The surface covered by the binder is a largely hydrophobic stretch of β-strands, with some polar and acidic side chains, on a GGDEF domain protein from Candidatus Symbiobacter mobilis. The binder is a nanobody of 117 residues. All complexes described here are computer models, and the binding outcomes are predictions drawn from them, not measurements.

Target sequence: MYGALMLLDLDHFKPLNDQYGHAVGDLLLIEVADRLRASVREVDTVARLGGDEFVVTLASLHEDAATSVGQARTIADKILDALSRPYMLTPDMRAPQCIQHHCSASIGVAVFSVAPTACV

Starting nanobody: QVQLVESGGGLVQAGGSLRLSCAASGITSIILFMAWYRQDPGKQRALVARIIIGDTIKYDDSVKGRFTISRDNAKNTVHLQMNSLKPEDTAVYYCNAFIYENLRQYWGQGTQVTVSS

Predicted complex (target, then binder):
Amino acid sequence: MYGALMLLDLDHFKPLNDQYGHAVGDLLLIEVADRLRASVREVDTVARLGGDEFVVTLASLHEDAATSVGQARTIADKILDALSRPYMLTPDMRAPQCIQHHCSASIGVAVFSVAPTACV
Amino acid sequence: QVQLVESGGGLVQAGGSLRLSCAASGITSIILFMAWYRQDPGKQRALVARIIIGDTIKYDDSVKGRFTISRDNAKNTVHLQMNSLKPEDTAVYYCNAFIYENLRQYWGQGTQVTVSS
Repeated sequence: MYGALMLLDLDHFKPLNDQYGHAVGDLLLIEVADRLRASVREVDTVARLGGDEFVVTLASLHEDAATSVGQARTIADKILDALSRPYMLTPDMRAPQCIQHHCSASIGVAVFSVAPTACV
Repeated sequence: QVQLVESGGGLVQAGGSLRLSCAASGITSIILFMAWYRQDPGKQRALVARIIIGDTIKYDDSVKGRFTISRDNAKNTVHLQMNSLKPEDTAVYYCNAFIYENLRQYWGQGTQVTVSS
């Protein structure tokens, strides 16, 4: 049985923080997390490592390694598409201003074999 | 019970080299990645280099061509070869590991690297 690790870095995150401040950057990170969770199954995991980095783990892909690579690539493409859509960031709900932001991500993908847990 | 133990830090002249090592113990599941972070006073930890399962490597732009990360999977050990050191590389360096079972990050205690001009 194979799983996959995906490591994501947001392109241009530091410039967003530099221009609009960390409060706006945090809004972007929240929206990214939401899109990631919407792009994967309930059994899969999305976590933030810190800064502009996220990890996605895909559980129980397939018994065949080549099939598992194909499944992970399909999910990675879905994630990239979801993250490429525009972001509408509203730093203060009392102010009507909305910041439209576009970002892309870099994704590293590794498929790994999950050995059965030893019986106790 | 997972423990990460760093070694190899110290004082070195600019242009010199250091090799950091980190050994992981108490590992009962797959280590998905190991990494080195640095921390400057008053700042958050920043990625220096990461090596993931399958040997894909990422470096911070400021260290590309000078630092090399490597992993000994049989010993659950990661190394950072730090060449052409600059005073700006002075920081506390932390070993980091991400483990499949609990999807948790683990951190070492850190090792001081000081580069004198």

Residues are numbered sequentially along each chain, without an antibody numbering scheme. Each step makes one or more substitutions in the baseline, the best design up to that point, and is compared with it.

## Step 1: L103F

For the L103F variant, predicted binding to the target is essentially unchanged. Leu103, in the binder's CDR3, rests against target Thr45 and Thr57, and phenylalanine meets the same residues. The larger ring finds no new partner, suggesting that extra hydrophobic bulk offers little beside these threonines. The starting design remains the baseline.

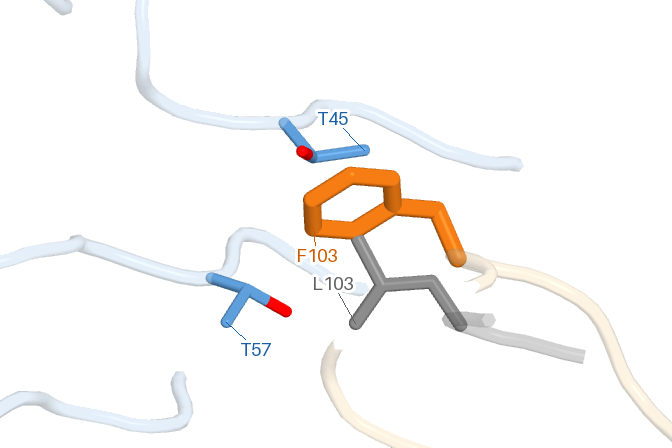
L103F beside target Thr45 and Thr57, with the old side chain in gray, the new one in orange and target residues in blue. These views use one predicted model apiece and draw its polar contacts as dashes; some don't hold up in repeat predictions, and the text doesn't count them.

## Step 2: I30S, F98I and Y100T

Relative to the baseline, I30S, F98I and Y100T together are predicted to strongly disfavor complex formation. In the baseline, CDR1 Ile30 touches target Phe112, while in CDR3, Phe98 covers target Val55 and Tyr100 lies against target Phe112 and Val114. The variant cannot be placed reliably on the target. Shrinking all three side chains plausibly removes too much hydrophobic cover, but their separate effects are unknown. None is kept.

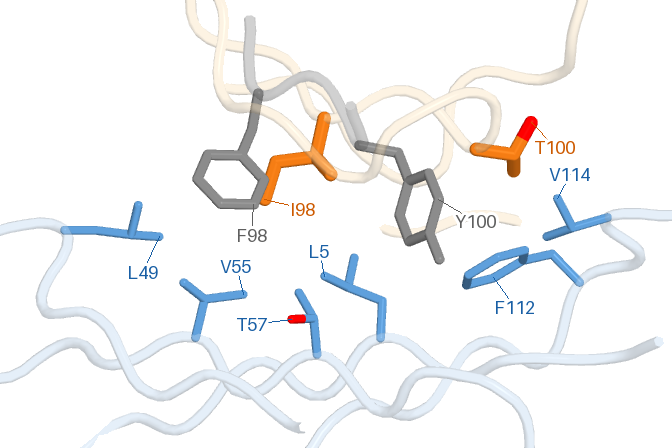
F98I and Y100T, shown with target Leu5, Leu49, Val55, Thr57, Phe112 and Val114.

## Step 3: G54D

In the presence of G54D, modeled binding appears enhanced. Gly54 in the binder's CDR2 makes no consistent contact with the target, whereas aspartate reaches target Ala110. No salt bridge accompanies the new charge, so the benefit may come from the added contact or from restraining a loop that glycine leaves flexible. G54D enters the baseline.

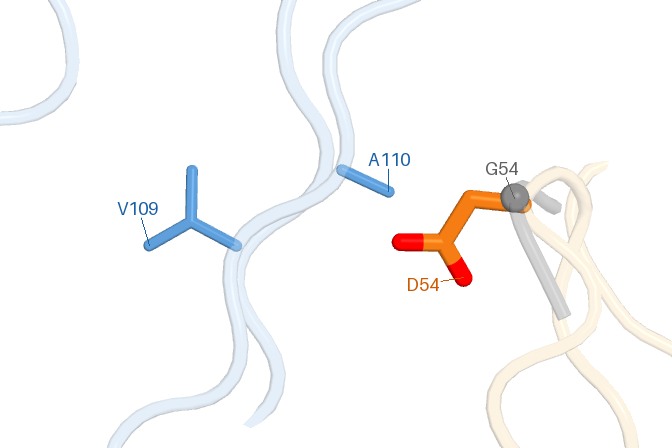
G54D, shown with target Val109 and Ala110.

## Step 4: L32I, R50L and Y100N

When L32I, R50L and Y100N are modeled together, the complex is greatly destabilized. In the baseline, CDR1 Leu32 contacts target Leu5 and Phe112, CDR2 Arg50 forms a salt bridge with target Glu53, and CDR3 Tyr100 covers target Phe112 and Val114. No dependable binding geometry emerges for the variant. It gives up both a positive charge and an aromatic ring, and either loss could contribute. The baseline is retained.

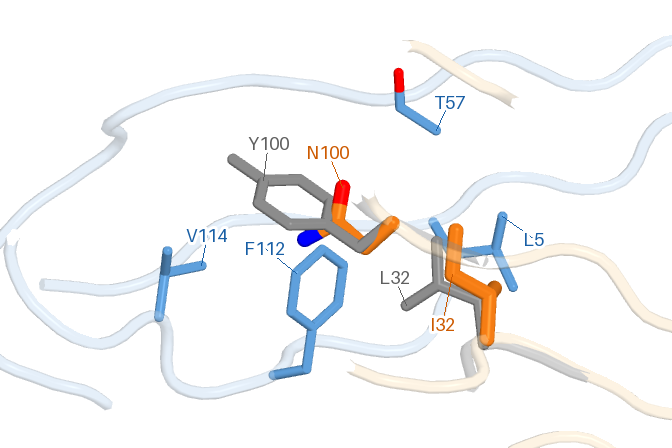
L32I and Y100N, with the variant laid onto the earlier design's pose beside target Leu5, Thr57, Phe112 and Val114.

## Step 5: I53V

For the I53V variant, predicted binding stays about the same. Ile53 in the binder's CDR2 leans on target Phe112, and valine preserves that contact. Both side chains are branched and nonpolar, and the extra carbon of isoleucine seems dispensable here. The baseline keeps Ile53.

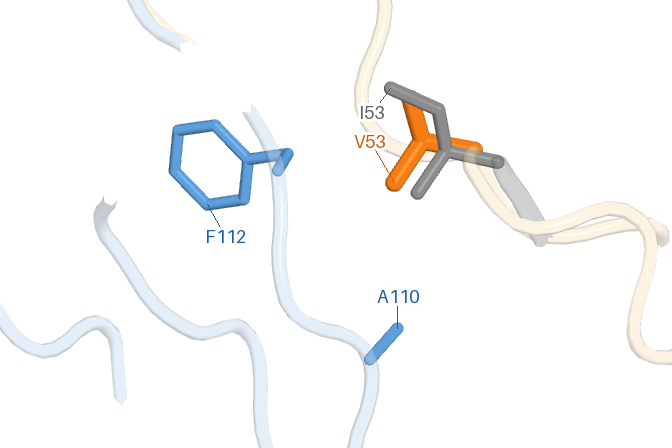
I53V, shown with target Ala110 and Phe112.

## Step 6: I52F, Y100L and N102D

Compared with the baseline, I52F, Y100L and N102D are predicted to disfavor the complex by a wide margin. In CDR2, Ile52 contacts target Leu5, and phenylalanine extends to Leu7 and Ala110 as well. In CDR3, Leu100 keeps target Phe112 but loses Val114, while position 102 makes no lasting contact as either residue.

Elsewhere, binder Phe98 gains contact with target Leu49, and binder Gln105 hydrogen bonds to that residue's backbone. However, binder Lys58 loses its salt bridge with target Glu53, and binder Leu103 leaves target Thr57. The new ring may displace the binder, though no substitution is isolated here. All three are discarded.

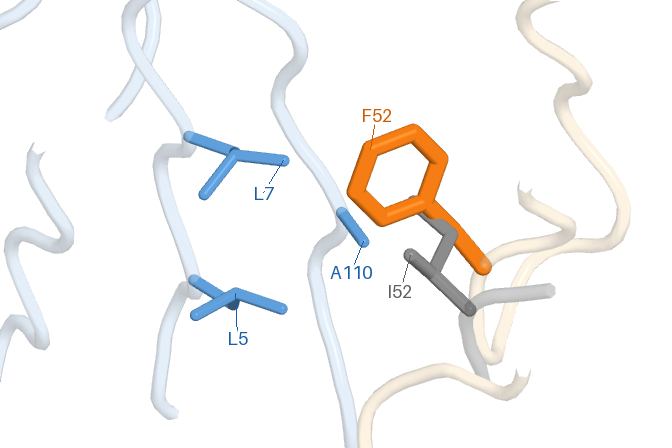
I52F, shown with target Leu5, Leu7 and Ala110.

## Step 7: Y100L

With Y100L alone, modeled binding appears unaffected. Unlike tyrosine, leucine at this CDR3 position misses target Val114, but it still covers target Phe112, and binder Gln105 gains a hydrogen bond to the backbone of target Leu49. An aliphatic side chain can evidently serve here, so the decline in step 6 probably involves I52F, N102D or the combination. Tyr100 stays in the baseline.

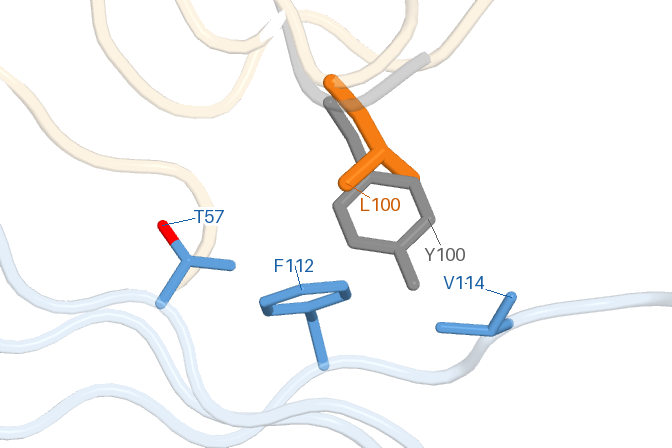
Y100L, shown with target Thr57, Phe112 and Val114.

## Step 8: R50Y

When R50Y is modeled, the complex is severely destabilized. Arg50 in CDR2 pairs with target Glu53, a salt bridge that neutral tyrosine cannot form, and the variant has no well-defined position on the target. Together with step 4, which also removes this arginine, the result suggests that the charge pair helps anchor the binder. Arg50 is retained.

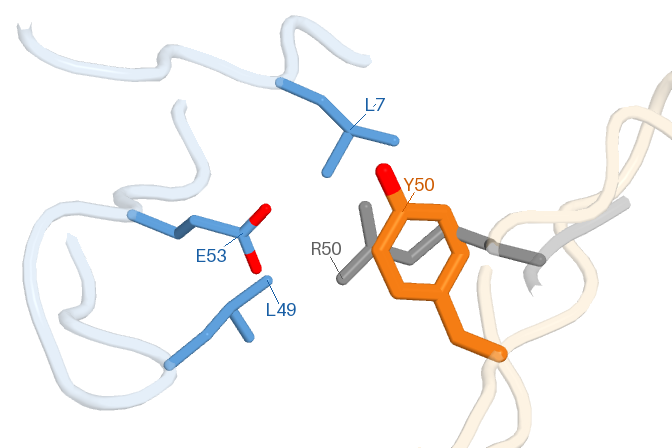
R50Y, shown with target Leu7, Leu49 and Glu53.

## Step 9: L32F

For the L32F variant, predicted binding deteriorates. Phenylalanine in CDR1 keeps the contacts of Leu32 with target Leu5 and Phe112 and adds target Thr57. Binder Gln105 gains its hydrogen bond to the target Leu49 backbone, but binder Phe98 loses touch with target Leu5. The ring may crowd its CDR3 neighbor, offsetting the wider reach. L32F is not adopted.

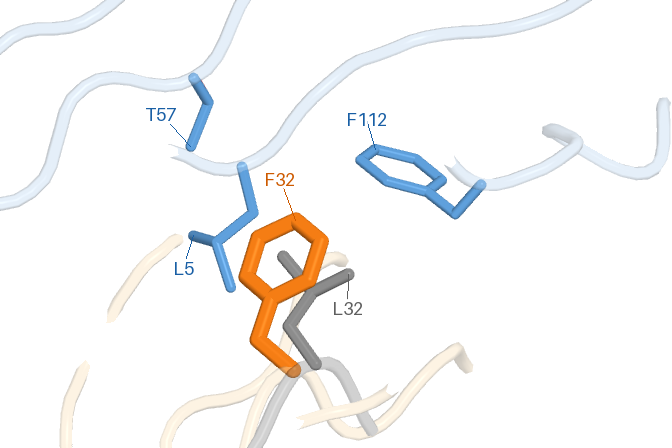
L32F, shown with target Leu5, Thr57 and Phe112.

## Step 10: L103Q

Relative to the baseline, L103Q seems to favor formation of the modeled complex. In the baseline model, CDR3 Leu103 touches only target Thr57. Glutamine lies against both Thr45 and Thr57 and hydrogen bonds to the latter. Binder Phe98 also exchanges target Leu5 for Leu49, and binder Gln105 bonds to the Leu49 backbone. These hydroxyl-bearing threonines may suit a polar amide better than a large hydrophobic group such as leucine or phenylalanine. L103Q is carried forward.

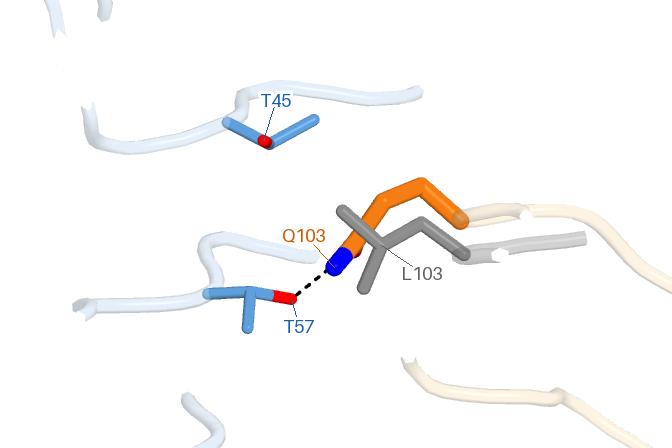
L103Q, shown with target Thr45 and Thr57.

## Step 11: D55G

In the presence of D55G, predicted binding appears unaltered. Neither aspartate nor glycine at this CDR2 position engages the target consistently, which fits the lack of effect from removing the charge. The baseline keeps Asp55.

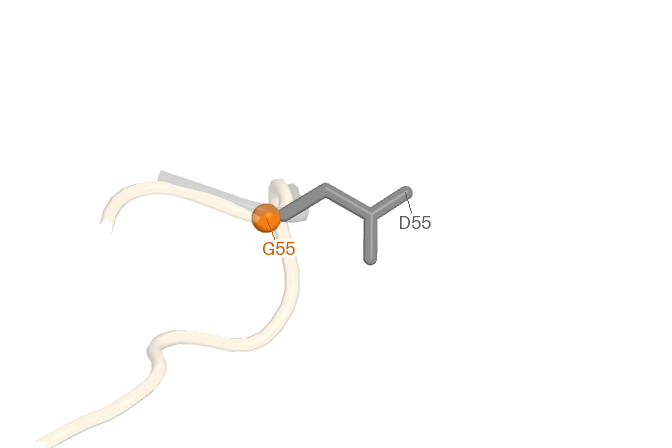
D55G, with no target residue close enough to be drawn.

## Step 12: L32G, F98L and Q103A

When L32G, F98L and Q103A are modeled together, the complex is stabilized. All three side chains shrink. CDR1 Leu32 contacts target Leu5 and Phe112, whereas glycine only grazes Leu5. In CDR3, Leu98 keeps target Val55 but gives up Leu49. Ala103 loses the glutamine's hydrogen bond to target Thr57 and only brushes Thr45, Ala47, Val55 and Thr57.

The new interactions arise at binder Tyr100, whose backbone now hydrogen bonds to target Thr57 and whose side chain bonds to the backbone of target Leu58. Removing bulk may let CDR3 settle closer to the target strand, although no single substitution can be credited. All three join the baseline.

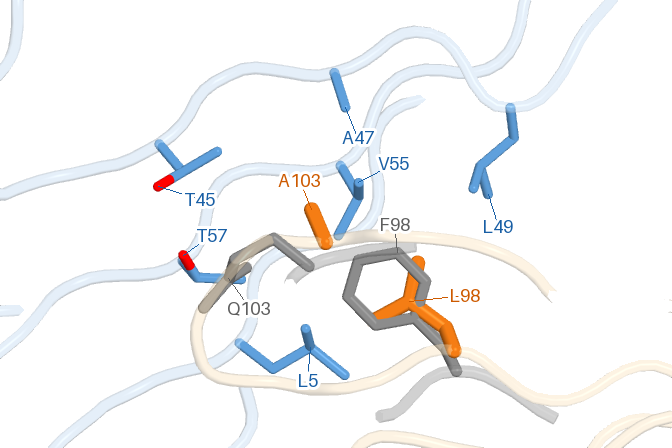
Q103A and F98L, shown with target Leu5, Thr45, Ala47, Leu49, Val55 and Thr57.

## Step 13: Y100F

For the Y100F variant, predicted binding holds roughly level. Without the hydroxyl, this CDR3 residue loses its hydrogen bond to the target Leu58 backbone, but its own backbone still bonds to target Thr57. The ring keeps target Thr57 and Phe112 and trades Val114 for Gly3, Ala4 and Ala59. The hydroxyl thus seems unnecessary, perhaps because the new contacts compensate. The baseline is unchanged.

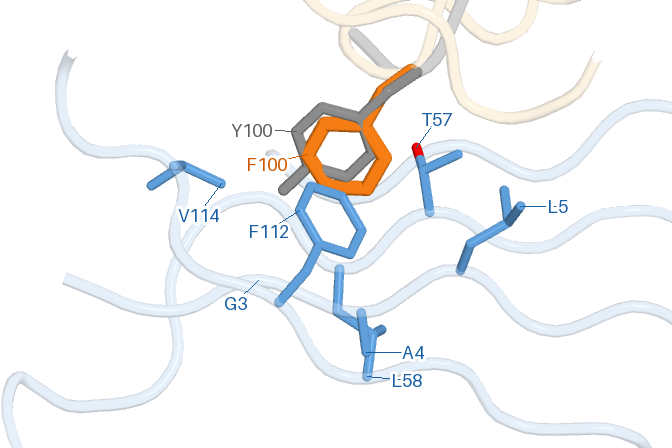
Y100F, shown with target Gly3, Ala4, Thr57, Leu58, Phe112 and Val114.

## Step 14: D54N, L98F and Y100P

Against the baseline, D54N, L98F and Y100P seem to disfavor the modeled complex. CDR2 Asn54 touches target Ala110 as aspartate does. In CDR3, Phe98 adds target Leu5 to its Val55 contact, and Ala103 settles against target Thr45. Pro100 still meets target Thr57 and Phe112 but loses Val114 and the hydrogen bonds to Thr57 and Leu58. Proline has neither a backbone NH nor a hydroxyl, which could explain the decline, though the other substitutions may share in it. None is carried forward.

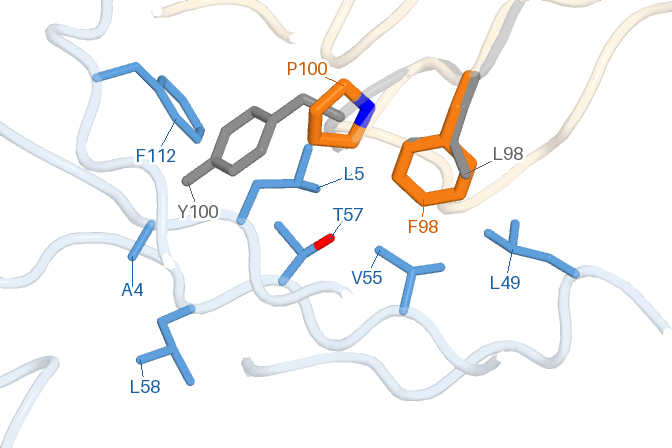
Y100P and L98F, shown with target Leu5, Leu49, Val55, Thr57, Leu58 and Phe112.

## Step 15: Y100R

In the presence of Y100R, predicted binding appears sharply diminished. Arginine in CDR3 keeps the tyrosine's contacts with target Thr57, Phe112 and Val114, adds Ala59, and hydrogen bonds to the backbones of Leu58 and Ala59. The bond from its own backbone to target Thr57 is lost. These contacts do not readily explain so large a decline. One possibility is the cost of placing an unpaired charge on a patch that accepts tyrosine, phenylalanine and leucine. Tyr100 is retained.

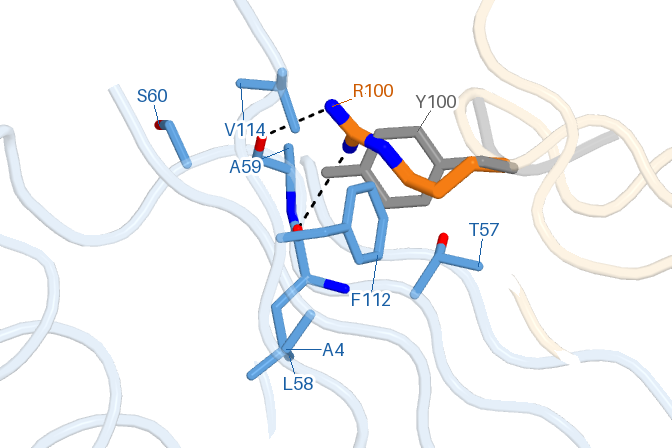
Y100R, shown with target Thr57, Leu58, Ala59, Phe112 and Val114.

## Step 16: I30M, F33L and L98W

When I30M, F33L and L98W are modeled together, the complex is heavily destabilized. In CDR1, Met30 keeps target Phe112 but loses Val114, and Leu33 keeps target Leu49 but loses Leu7. In CDR3, Trp98 spreads beyond target Val55 to Ala47 and Leu49. Binder Ala103 gains contact with target Thr45, while the Tyr100 backbone loses its bond to target Thr57. Reduced CDR1 coverage and displacement of CDR3 by the bulky indole are both plausible causes. The baseline stands.

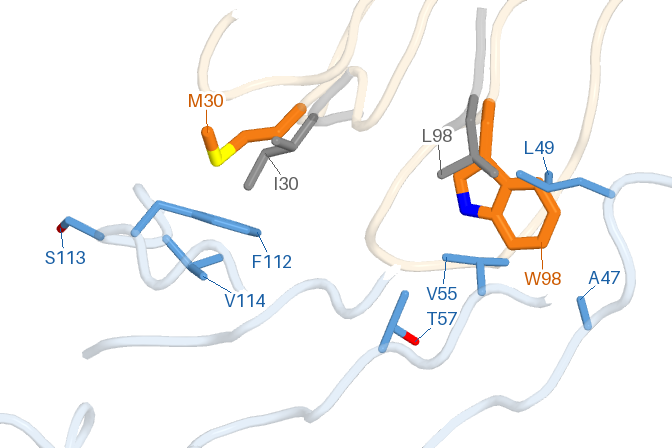
L98W and I30M, shown with target Ala47, Leu49, Val55, Phe112 and Val114.

## Step 17: D55G

For the D55G variant of the present baseline, predicted binding is about the same. As in step 11, this CDR2 position has no stable target partner with either residue, and the intervening CDR1 and CDR3 changes do not appear to give it a role. Asp55 is kept.

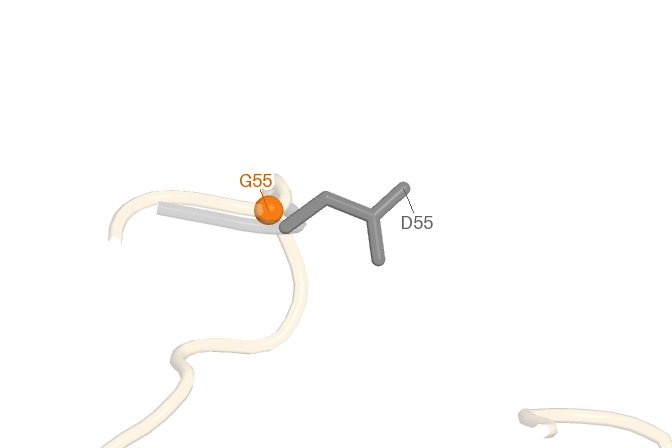
D55G, shown without target residues because none lies close enough.

## The resulting design

The best design is the one from step 12, which differs from the start by L32G, G54D, F98L and L103A. It is predicted to bind far better than the starting nanobody, and its interface is modeled with confidence.

Final nanobody: QVQLVESGGGLVQAGGSLRLSCAASGITSIIGFMAWYRQDPGKQRALVARIIIDDTIKYDDSVKGRFTISRDNAKNTVHLQMNSLKPEDTAVYYCNALIYENARQYWGQGTQVTVSS

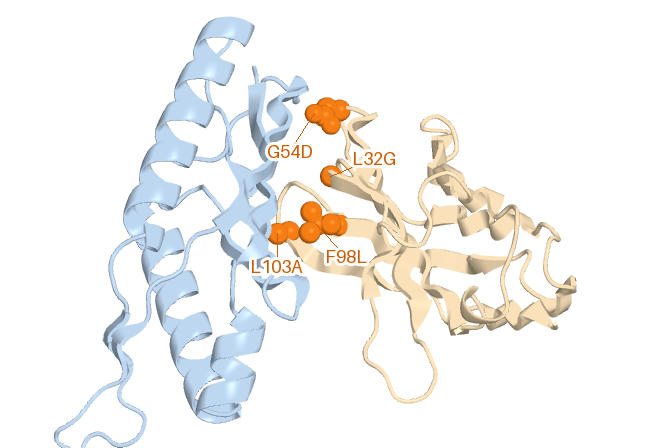
The whole final complex, with the target in pale blue, the binder in pale orange and the side chains that differ from the start as orange spheres.

## What the predictions favor

The predictions favor a binder that covers the nonpolar strands and supplies positive partners for the acidic residues. Binder Arg50 pairs with target Glu53, and Lys58 with target Asp9. Nonpolar cover comes from binder Ile30 and Ile53 on target Phe112, Phe33 and Ile52 on target Leu7, and Leu98 on target Val55. Valine also serves at binder position 53. Binder Asp54, beside target Ala110, is preferred to glycine, and Gln105 hydrogen bonds to the target Leu49 backbone.

Binder position 100 is best served by a sizable uncharged side chain against target Phe112. Tyrosine and phenylalanine both allow a backbone hydrogen bond to target Thr57, and leucine is tolerated in an earlier baseline. Reduced bulk at binder positions 32, 98 and 103 is favored as a set, and glutamine alone improves on leucine at 103.

The predictions argue against replacing binder Arg50 with a neutral residue, placing arginine at position 100, or enlarging position 32 to phenylalanine. Phe52, Trp98 and Pro100 in the binder also warrant caution, although each appears only alongside other substitutions. On this surface, a side chain that reaches more target residues does not reliably improve predicted binding.